Mutations in an antibody Fv modeled against a LuxR-type helix-turn-helix protein

The target was an HTH LuxR-type domain-containing protein from an unclassified Mesorhizobium, and the sequence used may represent a single domain. All complexes were modeled and all binding outcomes were predictions, not measurements. Residues are numbered sequentially along each chain rather than by an antibody scheme.

Target sequence: MPSPTILTRLFDLSPAEARLAAALASGDSLGVAATNANITYRTASTYLGRIFDKTGTHHQAQLVALLKGAYVPVAPSKGE

Starting Fv: VH: DVQLQESGPSLVKPSQTLSLTCSVTGDSIEDDAWSWIRKFPGNRLEYMGYVHNPEDKDYNPSLKSRISITRDTSKNQYYLDLNSVTTEDTATYYCANPSIDYWGQGTLVTVSA VL: DIVLTQSPATLSVTPGNSVSLSCRASQSVGRQLHWYQQKSHESPRLLIKYAYILESGIPSRFRGRGRGTRFRLSINSVETEDFGMYFCQQSTEDSVTFGGGTKLEIK

This is the structural model for those sequences.
Amino acid sequence: MPSPTILTRLFDLSPAEARLAAALASGDSLGVAATNANITYRTASTYLGRIFDKTGTHHQAQLVALLKGAYVPVAPSKGE
Amino acid sequence: DVQLQESGPSLVKPSQTLSLTCSVTGDSIEDDAWSWIRKFPGNRLEYMGYVHNPEDKDYNPSLKSRISITRDTSKNQYYLDLNSVTTEDTATYYCANPSIDYWGQGTLVTVSA
Amino acid sequence: DIVLTQSPATLSVTPGNSVSLSCRASQSVGRQLHWYQQKSHESPRLLIKYAYILESGIPSRFRGRGRGTRFRLSINSVETEDFGMYFCQQSTEDSVTFGGGTKLEIK
């Protein structure tokens, strides 16, 4: 799982957006991710929209797949 | 499958409290946000509010003096209380988690003397 | 509160033709705008989330676009099951509001 610092650099996520993205990447629902990121559900929903926009993804499963691929240590690979 | 079902009175008198229950089956309500939304005659929708947990609730400002949304995770239910109703509160009430497209079938509540 | 203005209020269309529905926000909502369909005697159904993301199970003839204050929902080649009410909804840090709706009806 990539660190929030790596996510910030790769996708231009804010620190708060990167923390939420990392929580979602663990497979948590948006509500659980909000709790883990210490933000309200409404704030999490706002951030999720920004994360989708910045990463080019359309739903949580796609986001998780992208982030797990970006964590690969030897090279950034999207998988094929 | 997740299913939501509203229950409560279909008729409430003015000045009384409208109380509705949403029963959720197929998944726990503990970790998500759950909303009440109503549709007035004439097809206008109004978002009433949500409860995520006791410290993360939010209400439509136009209702915040009269509304309370609570939950009981042991029963897997959440609740709407709307105080001091008037005929303007006549609507179909939905419980919902709209972000993942879970909706109850709606229950019509008429406020009439 | 952020006011969402939907236009037109009613849109008559012959099946097979394409339509575009408008939603304008009184202040920027970024991409925090969602589209719902509601047919008679049914609960609302999510079509598009975050302005452009098609919900699972929604036909590809539906397309959302926009950001900020101006949003559109397009339906290419309207089918008979598409008639009904369409609502936009915003969900920002400040509030959650719905537009007044557009009724899509057979011409």
């Amino acid at each position: 799982m990539p660190s929030p610092t790596i996510l910030t650099r790769l996708f231009d996520l804010s620190p708060a957006e990167a923390r939420l993205a990392a929580a979602l990447a663990s497979g948590d629902s948006l509500g659980v991710a909000a709790t883990n990121a210490n933000i309200t559900y409404r704030t999490a929903s706002t951030y999720l929209g920004r994360i989708f926009d910045k990463t080019g993804t359309h739903h949580q499963a796609q986001l998780v797949a992208l982030l797990k691929g970006a964590y690969v240590p030897v090279a950034p690979s999207k998988g094929e | 499958d997740v299913q939501l079902q509203e229950s409560g009175p279909s008729l409430v008198k003015p000045s009384q409290t409208l109380s509705l229950t949403c029963s959720v089956t197929g998944d726990s309500i503990e970790d998500d946000a759950w909303s009440w939304i109503r549709k007035f005659p004439g097809n206008r929708l109004e978002y009433m509010g949500y409860v995520h947990n006791p410290e993360d609730k939010d209400y439509n400002p136009s209702l915040k003096s009269r509304i309370s949304i609570t939950r009981d995770t042991s029963k897997n239910q959440y609740y709407l209380d709307l105080n001091s109703v008037t005929t303007e509160d006549t609507a179909t009430y939905y419980c919902a988690n709209p972000s993942i497209d879970y909706w109850g079938q709606g229950t019509l509540v008429t406020v009439s003397a | 509160d952020i006011v969402l203005t939907q236009s037109p209020a009613t849109l008559s269309v012959t099946p097979g033709n394409s339509v575009s529905l408008s939603c304008r926000a009184s202040q920027s909502v970024g991409r925090q705008l969602h589209w719902y369909q509601q047919k008679s005697h049914e609960s609302p159904r999510l079509l598009i989330k975050y302005a452009y993301i098609l919900e699972s199970g929604i036909p590809s003839r539906f397309r959302g676009r926009g950001r900020g204050t101006r949003f559109r929902l397009s339906i290419n080649s309207v089918e008979t099951e598409d008639f009904g009410m369409y609502f936009c909804q915003q969900s920002t840090e400040d509030s959650v509001t719905f537009g007044g709706g557009t009724k899509l009806e057979i011409k």

The site was mostly helical. The heavy chain initially met target Gly31, Val32 and Thr40 through Arg42, while the light chain ran from target Arg42 past Ser45 and Phe52 to Asp53 and the loop residue His58. Each variant carried two mutations and was compared with the running best, at first the starting Fv.

The variant with heavy-chain Ala33Gly and light-chain Glu93Asn was predicted to bind worse and was dropped. Ala33, in CDR-H1, had packed against target Tyr41, which glycine, lacking the methyl group, scarcely reached. Glu93, in CDR-L3, had hydrogen-bonded to target Arg42 and Thr43, and the shorter, neutral asparagine kept neither bond. Either loss could have been responsible.

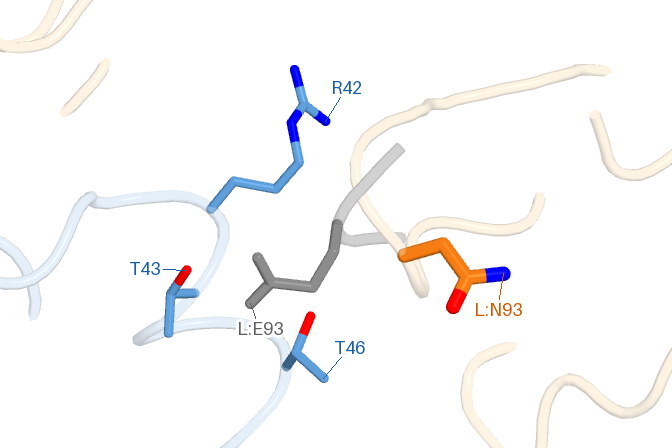
Light-chain Glu93Asn near target Arg42, Thr43 and Thr46, with the old side chain gray, the new one orange and target residues blue. The close-ups each come from a single predicted structure, whose polar contacts are dashed; the discussion ignores those that don't recur across predictions.

Introducing heavy-chain Asn53Trp and Asp56Tyr, both in CDR-H2, gave much looser predicted binding. Asn53 had only grazed target Thr35, but Asp56 had rested on target Thr40 and hydrogen-bonded to the Tyr41 backbone. The variant could not be placed reliably, so any crowding by the two aromatic rings remained conjecture.

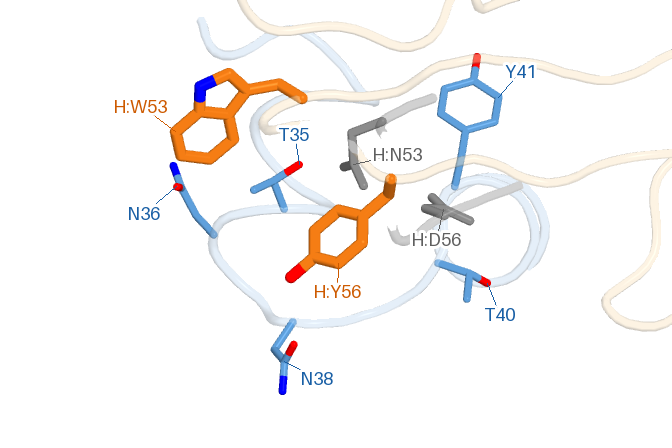
Heavy-chain Asn53Trp and Asp56Tyr with target Thr35, Asn36, Asn38, Thr40 and Tyr41.

Light-chain Ser91Gly with Thr92Ile fell below the running best in predicted binding. Both CDR-L3 residues had lain at the fringe of target Thr46, and neither replacement held a lasting contact. Such slight contacts explained little, although the loop's shape may have changed.

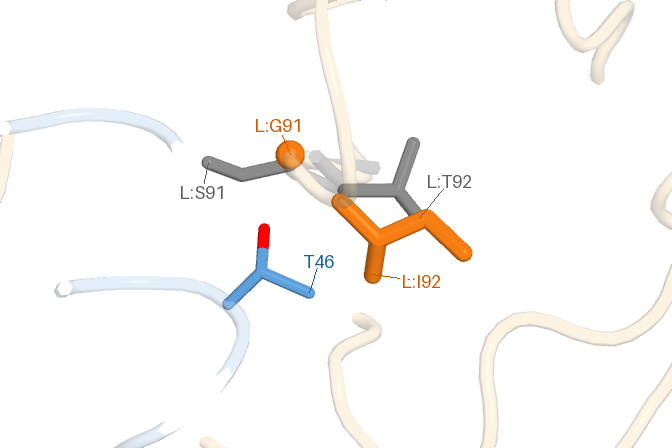
Light-chain Ser91Gly and Thr92Ile near target Thr46, with the old binder overlaid on the new pose.

For heavy-chain Asp56Glu with light-chain Lys49Leu, predicted binding moved downward. The longer glutamate kept the aspartate's contacts, and added packing on target Tyr41 and a hydrogen bond to the Arg42 backbone. Framework position 49 traded a marginal contact with target His58 for one with Gln60, while heavy-chain Asp31 moved from target Val32 to Thr35. The contacts did not clearly explain the decline.

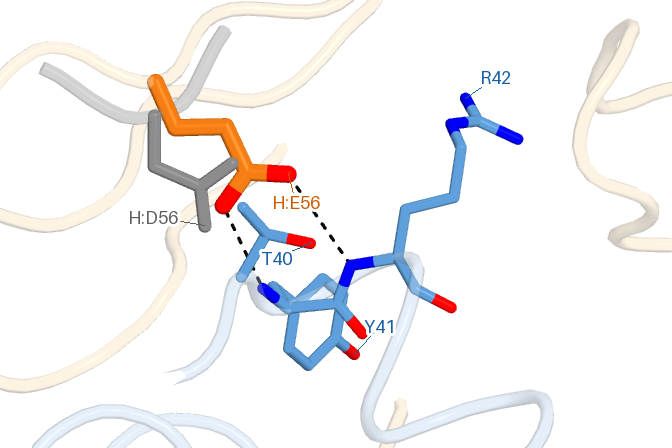
Heavy-chain Asp56Glu with target Thr40, Tyr41 and Arg42.

The variant with heavy-chain Ser99Glu and light-chain Leu54Arg was predicted to bind better and became the running best. Ser99, in CDR-H3, had hydrogen-bonded to target Tyr41. Glutamate kept that bond, packed against Tyr41 and reached target Ser45 with another, as suits a long acceptor facing two hydroxyls. Light-chain position 54, in CDR-L2, stayed clear of the target, making Glu99 the likelier contributor, though it was not tested alone.

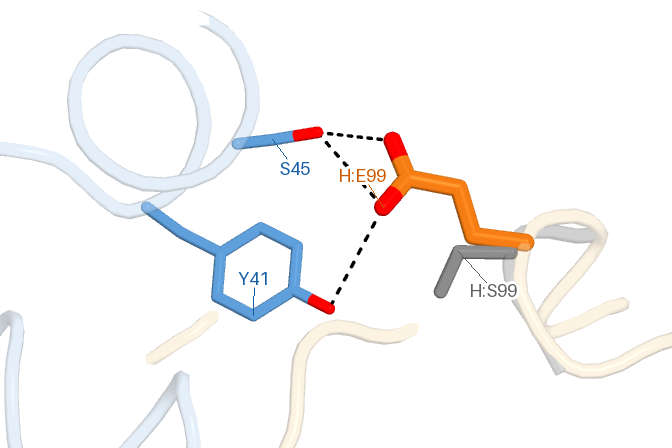
Heavy-chain Ser99Glu with target Tyr41 and Ser45, the old binder overlaid on the new pose.

With light-chain Arg31Leu and Asp94Gln introduced, modeled binding loosened. Leucine in CDR-L1 still packed on target Asp53 but could not replace the arginine's salt bridge. Gln94, in CDR-L3, gained a backbone hydrogen bond to target Arg42, while heavy-chain Glu99 lost its bond to target Tyr41. Removing the charge opposite Asp53 was a plausible cost.

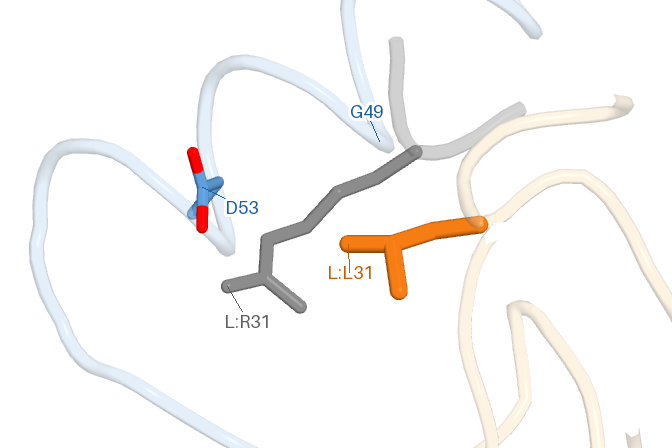
Light-chain Arg31Leu with target Gly49 and Asp53.

Predictions placed heavy-chain Tyr50Leu with light-chain Val96Met below the running best. Tyr50, in CDR-H2, had packed on target Tyr41 and hydrogen-bonded to the Arg42 backbone. Leucine, with neither ring nor hydroxyl, only packed on Arg42. Met96, in CDR-L3, also packed there, where valine had hardly reached, but the added nonpolar contact apparently did not compensate.

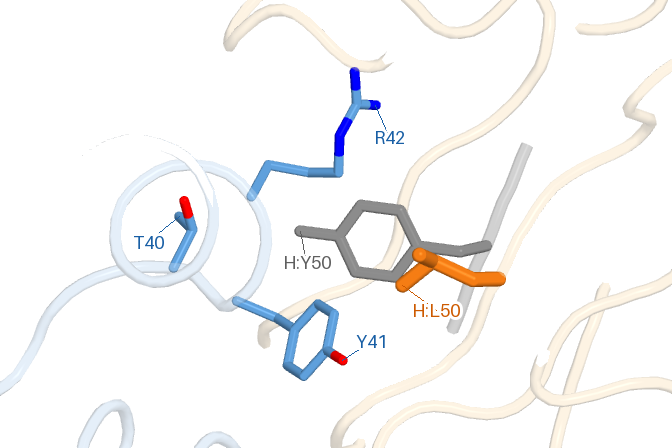
Heavy-chain Tyr50Leu with target Thr40, Tyr41 and Arg42.

For heavy-chain Asn53Lys with Asp58Glu, the predicted direction was downward. Lysine remained at the edge of target Thr35, and Glu58, in CDR-H2, preserved the aspartate's packing and salt bridge with target Arg42. These essentially unchanged contacts did not account for the result.

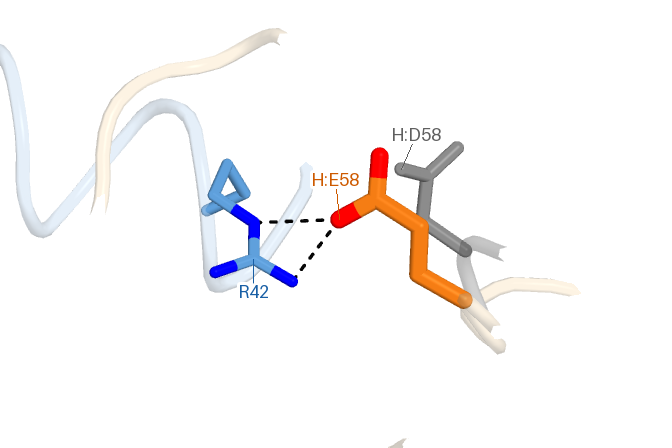
Heavy-chain Asp58Glu with target Arg42.

The variant with heavy-chain Asn53Gly and light-chain Tyr50Asp was expected to bind worse. Light-chain Tyr50, in CDR-L2, had packed on target Gly49 and Phe52 and hydrogen-bonded to Ser45. The small, charged aspartate did none of this and only brushed target His58 through Gln60. The pose shifted, and heavy-chain Glu99 lost its bond to target Ser45. Glycine removed only a faint contact with target Thr35, so the missing ring seemed the likelier cause.

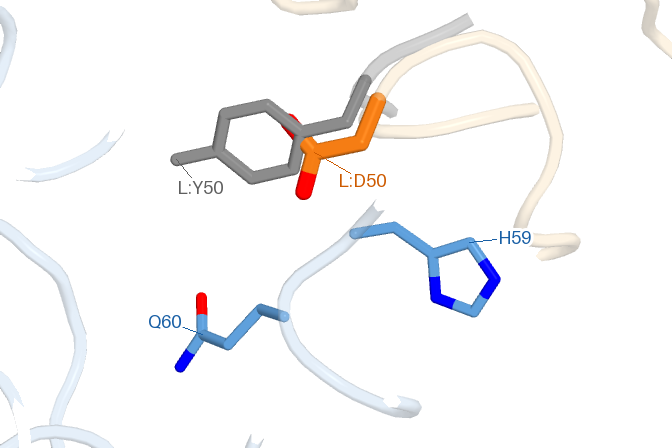
Light-chain Tyr50Asp with target His59 and Gln60, the old binder overlaid on the new pose.

Introducing heavy-chain Asp58Glu with light-chain Ile53Gln weakened predicted binding. Glu58 again kept the salt bridge to target Arg42. Ile53, in CDR-L2, had packed on target Phe52 and His58, whereas the polar glutamine turned to His59 and Gln60, hydrogen-bonding to the latter's backbone. Light-chain Arg31 also lost its bridge to target Asp53. The ring pair may have preferred a hydrophobic partner, but Asp58Glu, present in two poorer variants, could not be excluded.

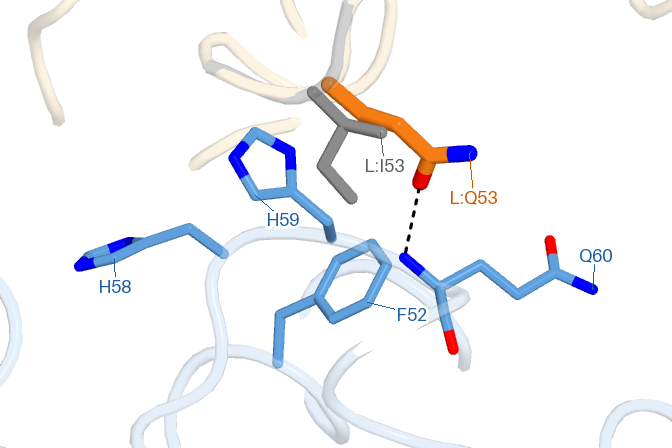
Light-chain Ile53Gln with target Phe52, His58, His59 and Gln60, the old binder overlaid on the new pose.

Heavy-chain Asp32Gly with light-chain Arg31Lys exceeded the running best in predicted binding and replaced it. Lysine kept both the packing and the salt bridge at target Asp53, consistent with a preference for positive charge there. Heavy-chain position 32, in CDR-H1, remained marginal to target Tyr41, while neighboring Asp31 left target Val32 to hydrogen-bond with Ser29 and Gly31. Glycine may have let the loop resettle, but bonds were also lost elsewhere and the source of the gain was unclear.

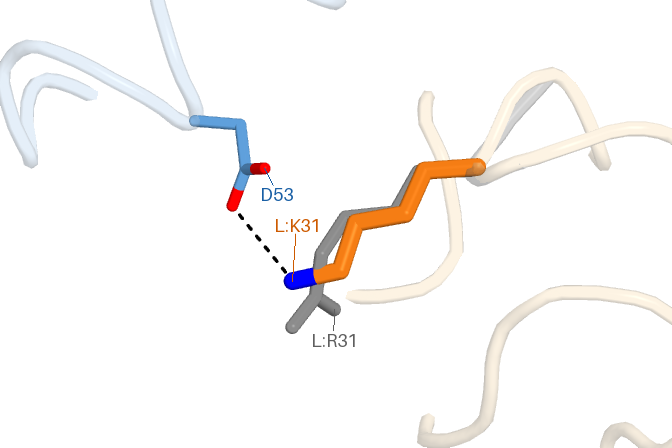
Light-chain Arg31Lys with target Asp53.

For heavy-chain Tyr50Pro with Glu99Tyr, predicted binding fell steeply, and no dependable pose emerged. Tyr50 had packed on target Tyr41, and Glu99 had hydrogen-bonded to target Ser45. Proline can distort a backbone and tyrosine is far bulkier than glutamate, but their effects could not be separated.

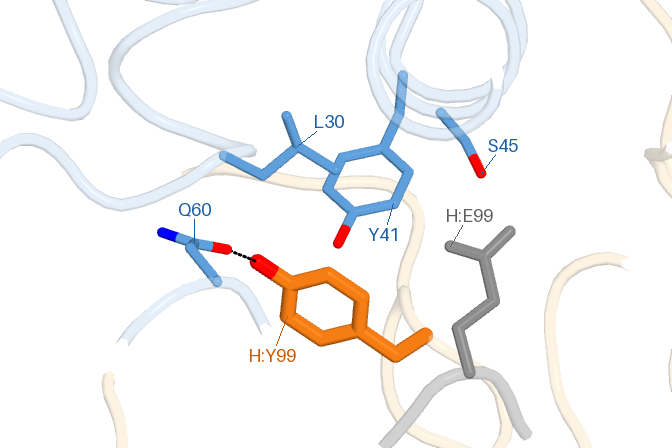
Heavy-chain Glu99Tyr with target Leu30, Tyr41, Ser45 and Gln60.

The variant with heavy-chain Asp56Trp and light-chain Tyr52Asn was predicted to bind far worse, with no trustworthy placement. It replaced the aspartate against target Thr40 and Tyr41 and the CDR-L2 ring on target His58. Both variants with an aromatic residue at heavy-chain position 56 had now fared very poorly, suggesting limited room, though each carried another mutation.

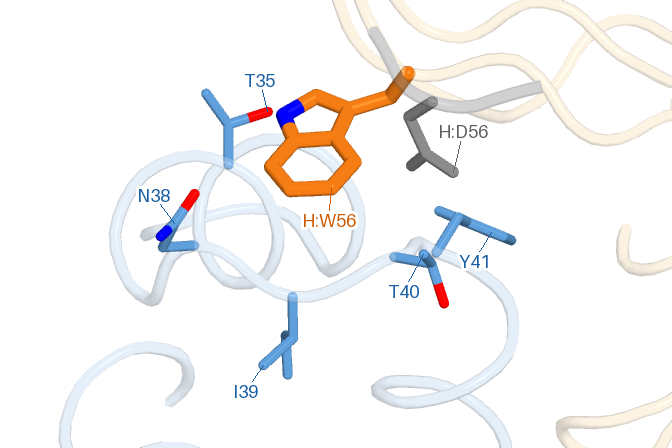
Heavy-chain Asp56Trp with target Thr35, Asn38, Ile39, Thr40 and Tyr41.

When light-chain Glu93Ser and Asp94Tyr were introduced, computed binding loosened. In this background, both positions made only glancing contacts around target Arg42, before and after mutation. Light-chain framework Arg67, however, lost its salt bridge to target Asp53. Removing two acids near Arg42 may also have reduced electrostatic attraction.

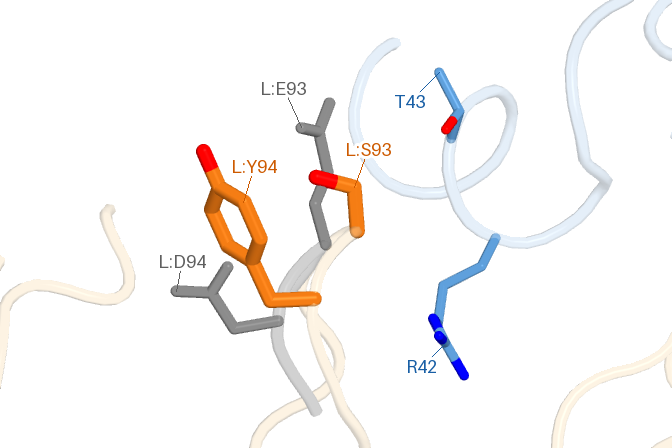
Light-chain Glu93Ser and Asp94Tyr with target Arg42 and Thr43.

Predictions put heavy-chain Pro98Tyr with light-chain Val29Ile above the running best, and both were retained. Pro98, in CDR-H3, had made no persistent contact, whereas the broad tyrosine ring packed against target Tyr41, Arg42 and Ser45. Heavy-chain Tyr50 moved from target Tyr41 to Arg42, and heavy-chain Asp31 returned to target Val32. Light-chain position 29, in CDR-L1, stayed off the target, so the new packing probably drove the gain, although it was not isolated.

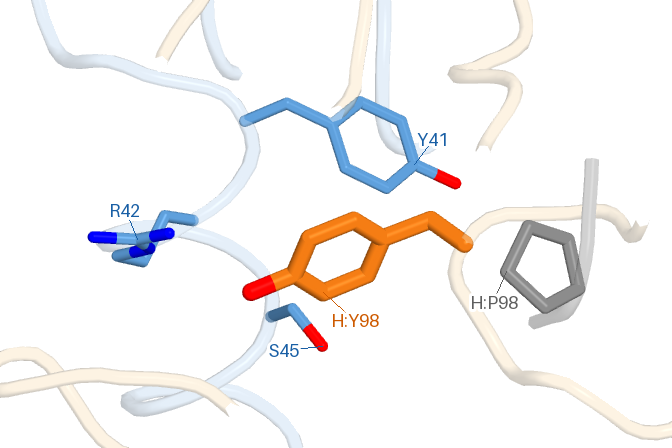
Heavy-chain Pro98Tyr with target Tyr41, Arg42 and Ser45.

This variant was the best overall, with a confidently modeled interface and far better predicted binding than the starting Fv. It carried heavy-chain Asp32Gly, Pro98Tyr and Ser99Glu, and light-chain Val29Ile, Arg31Lys and Leu54Arg.

Final Fv: VH: DVQLQESGPSLVKPSQTLSLTCSVTGDSIEDGAWSWIRKFPGNRLEYMGYVHNPEDKDYNPSLKSRISITRDTSKNQYYLDLNSVTTEDTATYYCANYEIDYWGQGTLVTVSA VL: DIVLTQSPATLSVTPGNSVSLSCRASQSIGKQLHWYQQKSHESPRLLIKYAYIRESGIPSRFRGRGRGTRFRLSINSVETEDFGMYFCQQSTEDSVTFGGGTKLEIK

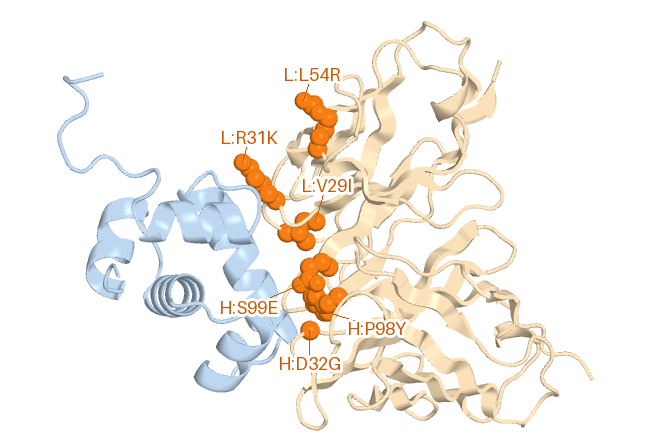
The whole final complex, with the target pale blue, the binder pale orange and side chains differing from the start as orange spheres.

Taken together, the predictions favored surrounding target Tyr41 and Arg42 with heavy-chain residues: rings at Tyr50, His52 and Tyr98, a methyl group at Ala33, a long acceptor at Glu99 and short acids at Asp56 and Asp58. In the light chain, they favored Lys31 and Arg67 as positive partners for target Asp53, Tyr50 and Ile53 as packing partners for the Gly49, Phe52 and His58 surface, and an acid at position 93, which in the final model bridged to target Arg50.

Subject to the pairing of mutations, the predictions argued against aromatic bulk at heavy-chain position 56, replacing Tyr50 in either chain, and removing the charge at light-chain position 31 or 93. Even lengthening heavy-chain Asp56 or Asp58 to glutamate, which preserved their contacts, occurred only in variants predicted to bind less well.